User: The target is a YopX family protein from Robinsoniella: MKVGANMRQIIFRGKQIGTGKWIQGYLFRIWDRAYILWGTCNDIPCRIEVEPETVCQGTGLKDKNDKEIYEGDIFVMNDPRLKHTVEWHDTGFMGKQHGTYGSYVGLSHWRDKIVVIGNVHDN

The starting design is an 82-residue minibinder: MKKEALKLLLKLIKENGLEEKAEEKEFDDFSPEMQEFAKEIVENAEEMSEEIFASLIGGIAKGSPNFLIAIYKSLEKLIEEN

Where do they meet?

Reply: Mainly the binder's third and fourth helices cover the target's strands, including hydrophobic Phe28, Ile30, Leu37, Ile44 and Pro45. Binder Glu40 forms a salt bridge with target Arg47. All structures and outcomes here come from a structural model and, though plausible, remain untested predictions.

User: What does p.Asn44Ala do to the binder?

Reply: Asn44, in helix 3, rests against target Ile30. The calculation favors the edit, making it the baseline. Ala44 meets target Phe28, while binder Glu43 and Glu47 reach target Ile30, and Glu43 also Trp31. A small, nonpolar side chain probably lets the helix settle against this hydrophobic patch.

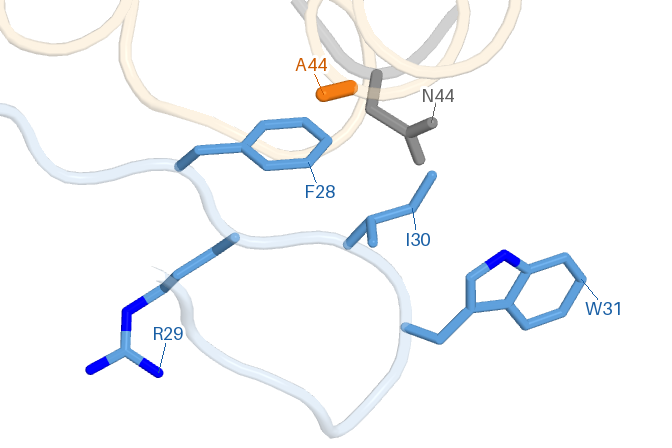
Binder p.Asn44Ala near target Phe28 and Ile30, with the old side chain gray, the new one orange and target residues blue. Only one of the repeated predictions is pictured each time, with dashes for its possible hydrogen bonds; only those that persist from model to model count as bonds in the text.

User: And p.Glu43Tyr, next door?

Reply: Glu43 lies against target Ile30 and Trp31. The calculation is indifferent, so the baseline stays. Tyrosine touches the same residues, apparently no more usefully, and binder Glu47 leaves target Ile30.

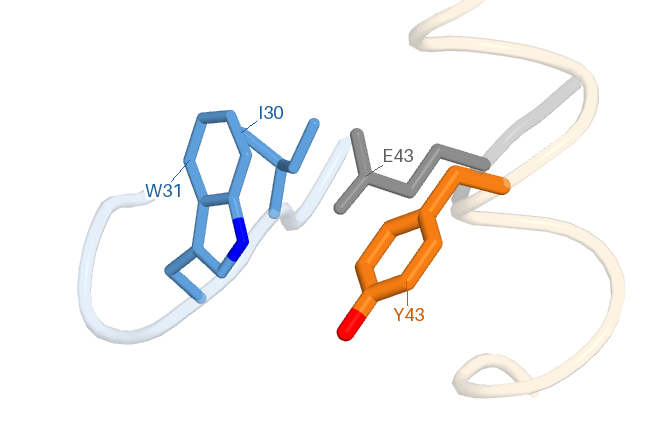
Binder p.Glu43Tyr beside target Ile30 and Trp31.

User: What about p.Leu56Tyr + p.Phe67Leu?

Reply: Leu56, in helix 4, contacts target Phe28 and Leu37; Phe67, in helix 5, covers target Pro45. This variant is strongly disfavored and is dropped. The model cannot place the binder reliably, so there are no new contacts to read. Tyrosine may crowd a hydrophobic spot, or leucine may underfill one.

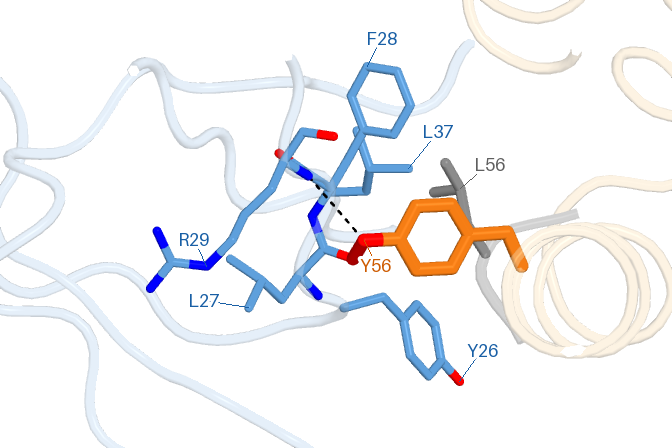
Binder p.Leu56Tyr with target Tyr26, Phe28 and Leu37.

User: How does p.Glu43Ala + p.Met48Trp + p.Phe67Met fare?

Reply: Glu43 touches target Ile30 and Trp31, the loop residue Met48 touches target Phe28, and Phe67 target Pro45. The calculation heavily disfavors the combination, leaving the baseline unchanged. Trp48 adds a hydrogen bond to the target's Arg29 backbone and Met67 reaches target Ile44, but Ala43 loses contact and binder Phe37 leaves target Phe28. Tryptophan's bulk may displace helix 3. Both variants replacing Phe67 fare badly, though neither isolates it.

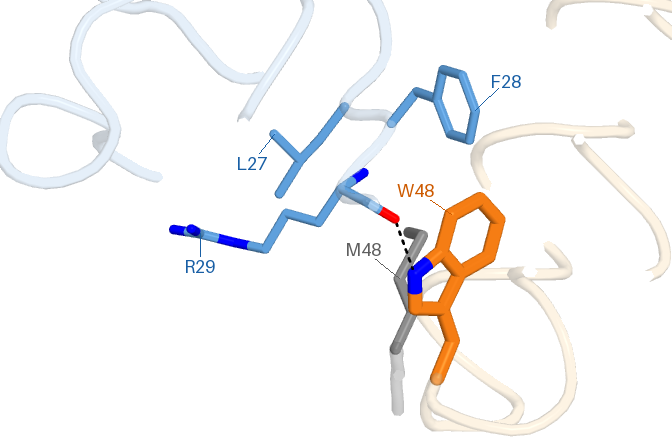
Binder p.Met48Trp near target Phe28 and Arg29.

User: What happens with p.Ser55Asn + p.Gly63Leu?

Reply: Both sit in helix 4. Ser55 touches target Ile10 and hydrogen-bonds to its backbone; Gly63 bonds through its own backbone to target Thr40. The pair is favored and joins the baseline. Those bonds persist, while Asn55 adds hydrogen bonds to target Gln9 and contact with Met1. Leu63 nestles among target Tyr26, Trp38, Gly39 and Pro45. Filling that hydrophobic space and extending the polar network plausibly outweigh losses such as binder Ile52's contact with target Phe12, though the edits' shares are unknown.

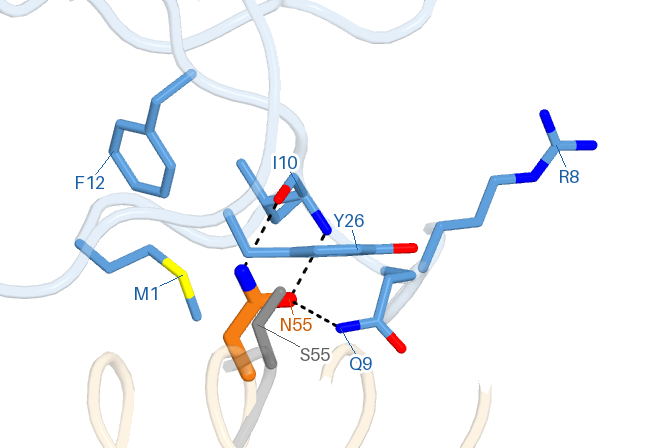
Binder p.Ser55Asn with target Met1, Gln9 and Ile10.

User: Does p.Glu51Thr matter?

Reply: Glu51, in helix 4, now touches target Met1. The result is level with the baseline, which stands. Threonine keeps that contact, suggesting the charge is dispensable.

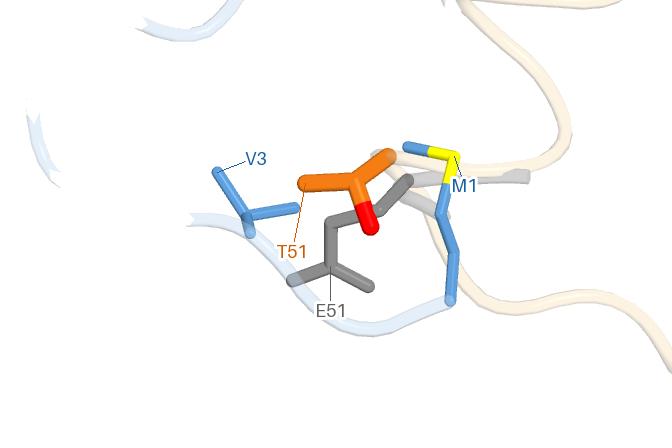
Binder p.Glu51Thr near target Met1 and Val3.

User: And p.Glu4Lys + p.Gly58Ala + p.Ile71Val?

Reply: Glu4, in helix 1, and Ile71, in helix 5, have no lasting target contact; Gly58, in helix 4, grazes target Gln9. The calculation shows no preference, and none is kept. The replacements stay just as peripheral. Binder Lys62 gains contact with target Gln9, while binder Asn55 loses a hydrogen bond to it.

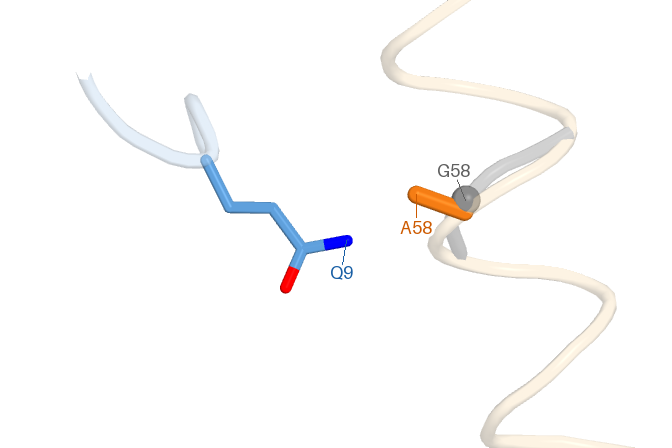
Binder p.Gly58Ala beside target Gln9.

User: What about p.Glu40Val + p.Gly59Ile?

Reply: Glu40, in helix 3, pairs with target Arg47, and Gly59, in helix 4, skims target Gln9 and Tyr26. The variant is sharply disfavored and is set aside. Val40 only brushes target Phe28 and Ile30, and binder Glu33 takes over the salt bridge. Ile59 presses on target Tyr26, while binder Phe37 leaves target Leu37. Losing the original charge pairing, wedging bulk into a tight gap, or both could be responsible.

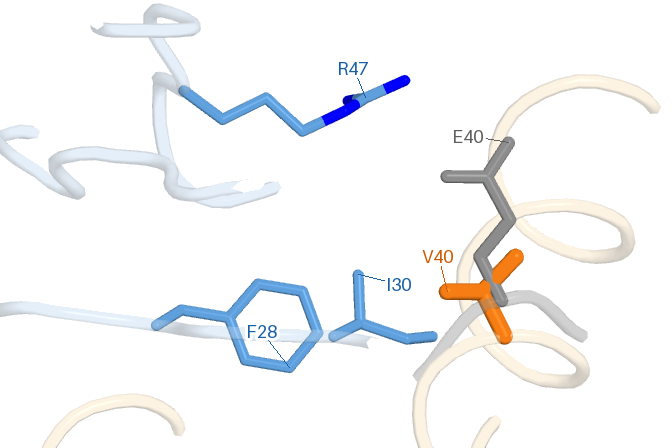
Binder p.Glu40Val with target Phe28, Ile30 and Arg47.

User: What does p.Glu47Gly change?

Reply: Glu47, in helix 3, hydrogen-bonds to the backbone of target Trp31. The edit is neither favored nor disfavored, and is not adopted. Glycine makes no stable contact, so that bond seems to contribute little.

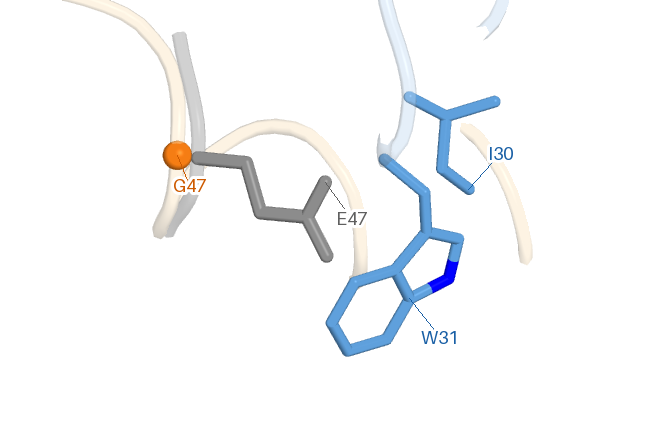
Binder p.Glu47Gly near target Ile30 and Trp31.

User: And p.Ile71Val alone?

Reply: Ile71 has no persistent target contact. The prediction hardly moves, and isoleucine stays. Valine is also off the interface, which likely explains the tolerance.

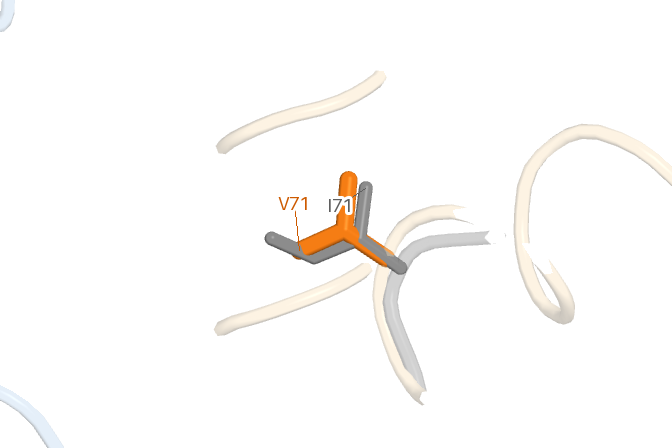
Binder p.Ile71Val, with no target residue close enough to draw.

User: How about p.Glu51Thr + p.Ile52Met + p.Asn66Lys?

Reply: Glu51 and Ile52, in helix 4, both touch target Met1; Asn66, in helix 5, hydrogen-bonds to target Asp43. The calculation favors this variant, and it becomes the baseline. Thr51 and Met52 still touch Met1, while Lys66 has no regular partner. Binder Glu40, Ile60 and Ser64 gain contacts with target Ile30, Pro45 and Ile44, respectively, as a few others lapse. The binder may seat better, but the edited residues' contacts don't explain why. Thr51 alone was neutral, which points to the other edits or the combination.

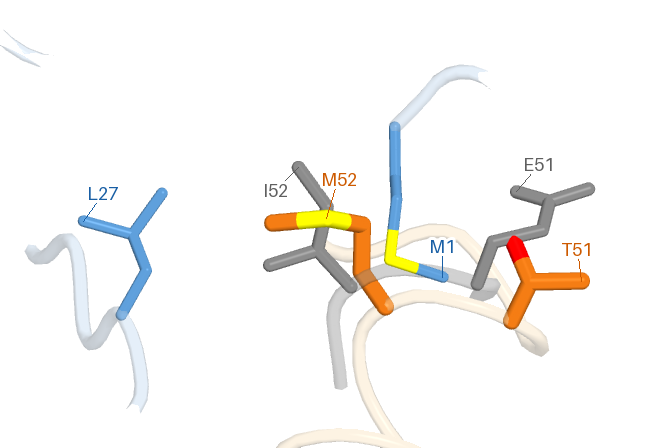
Binder p.Ile52Met + p.Glu51Thr near target Met1 and Leu27.

User: What does p.Glu43Ser do?

Reply: Glu43 now leans on target Trp31 and hydrogen-bonds to it. The calculation finds little difference, so glutamate remains. Serine loses those contacts; with tyrosine also tolerated, this position appears permissive.

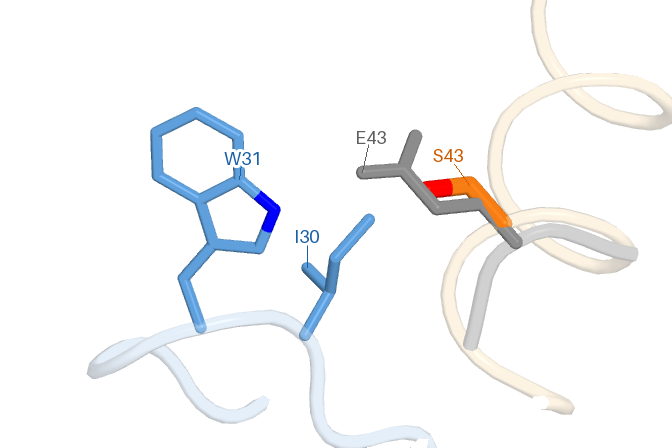
Binder p.Glu43Ser beside target Ile30 and Trp31.

User: And p.Asn55Phe + p.Gly58Glu?

Reply: Asn55 touches target Met1 and Ile10 and hydrogen-bonds to Gln9 and the Ile10 backbone; Gly58 lightly touches target Gln9. The pair is disfavored and is not kept. Phe55 lies against target Met1, Val3 and Ile10 without the hydrogen bonds, and Glu58 just reaches target Arg8. Nonpolar contact probably cannot replace the amide's bonds, although Glu58 may contribute.

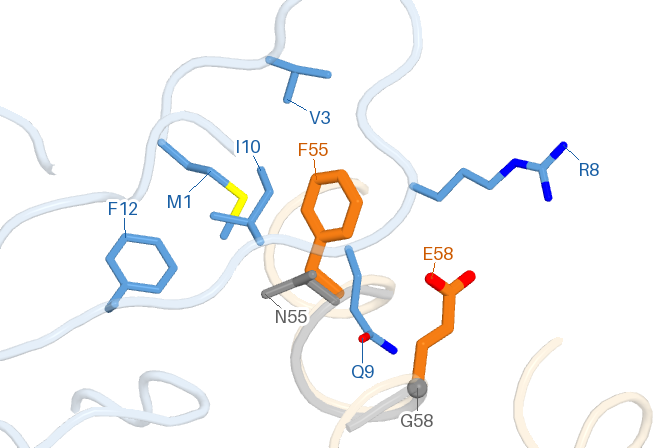
Binder p.Asn55Phe + p.Gly58Glu with target Met1, Val3, Arg8, Gln9 and Ile10.

User: What comes of p.Glu33Gln + p.Phe37Ile + p.Glu40Thr?

Reply: All lie in helix 3. Glu33 touches target Ile44, Phe37 spans target Phe28, Leu37, Ile44 and Arg47, and Glu40 meets target Ile30 and pairs with Arg47. The calculation disfavors the set, and the baseline holds. Gln33 keeps its contact, but the binder's new Ile37 scarcely reaches the target. Thr40 touches target Phe28 and hydrogen-bonds to Arg47, whose salt bridge passes to binder Glu36. Losing the broad aromatic ring is a likely cause, though not isolated.

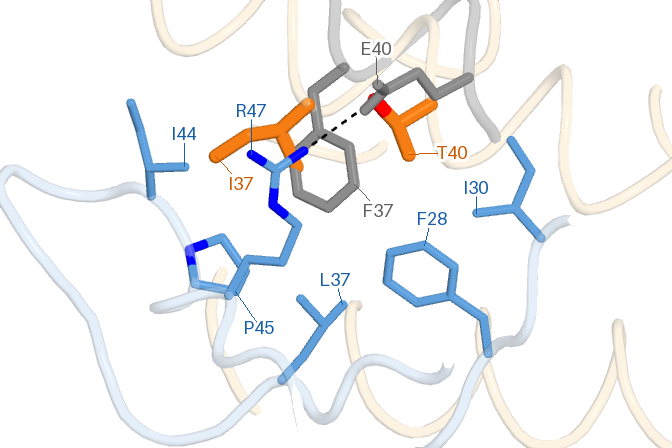
Binder p.Phe37Ile + p.Glu40Thr with target Phe28, Leu37, Ile44 and Arg47.

User: What about p.Gly59Ala?

Reply: Gly59 sits at the very edge of contact with target Gln9 and Tyr26. Alanine is disfavored, so glycine stays. The methyl group meets Tyr26, but binder Phe37 and Ile60 lose target Leu37, and Ile60 also loses Pro45. Even a small side chain seems to prop the surfaces apart, consistent with the Ile59 variant.

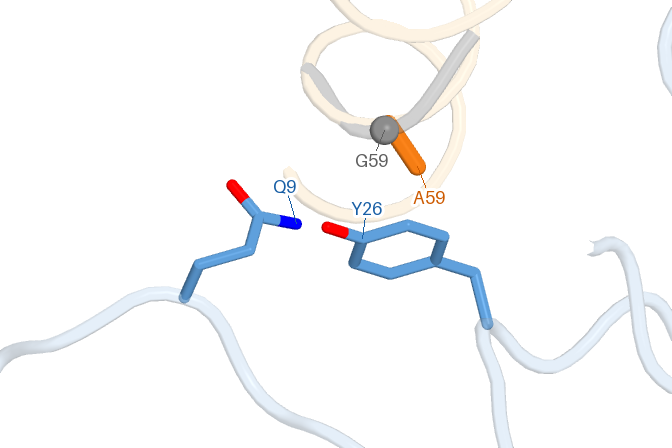
Binder p.Gly59Ala beside target Gln9 and Tyr26.

User: And p.Lys66Val?

Reply: Lys66 holds no consistent target contact. The calculation treats the two about equally, and lysine is retained. Valine finds no partner either, suggesting that positive charge near target Asp43 is unnecessary.

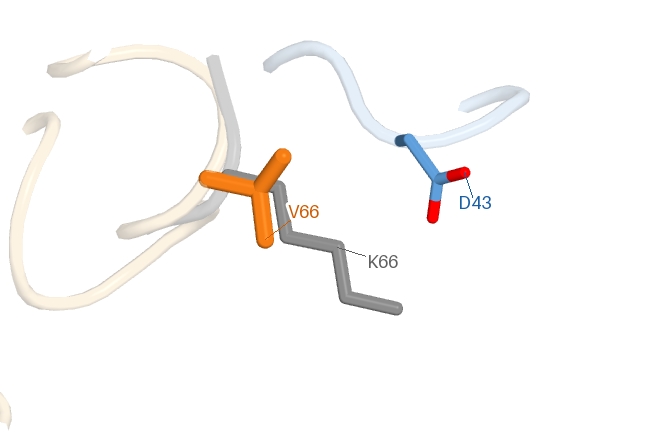
Binder p.Lys66Val near target Asp43.

User: Which design comes out best overall?

Reply: The one carrying p.Asn44Ala + p.Glu51Thr + p.Ile52Met + p.Ser55Asn + p.Gly63Leu + p.Asn66Lys. The calculation strongly favors it over the start and models its interface confidently.

Its sequence is: MKKEALKLLLKLIKENGLEEKAEEKEFDDFSPEMQEFAKEIVEAAEEMSETMFANLIGGIAKLSPKFLIAIYKSLEKLIEEN

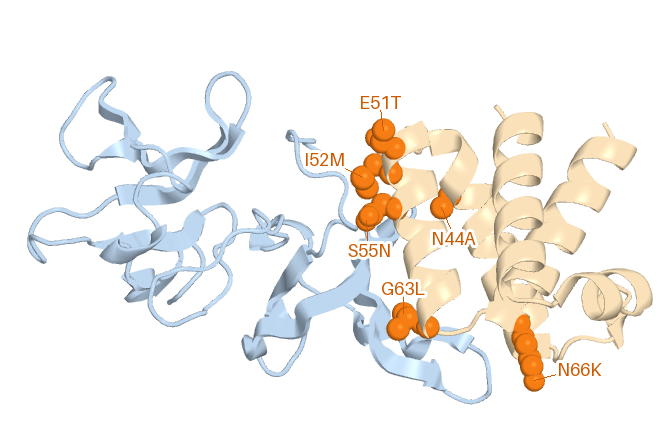
The final complex, with the target pale blue, the binder pale orange and side chains that differ from the start as orange spheres.

User: So what does this target want from a binder?

Reply: The predictions favor close hydrophobic coverage of the target's strands. On the binder, that means aromatic Phe37 across target Phe28, Leu37, Ile44 and Arg47, small Ala44 against target Phe28 and Ile30, and Leu63 beside target Tyr26 and Trp38. Binder Met48 and Leu56 also cover target Phe28, and Ile60 and Phe67 cover target Pro45. Polar anchors complete the fit: acidic Glu40 for target Arg47, and Asn55's amide for target Gln9 and the Ile10 backbone. Binder positions 43, 47, 51, 66 and 71 tolerate the single substitutions tried.

The predictions argue against adding a side chain at binder Gly59. They also disfavor variants with large aromatics at binder positions 48, 55 or 56, or without Phe37, Glu40 or Phe67, though those warnings rest on combined edits.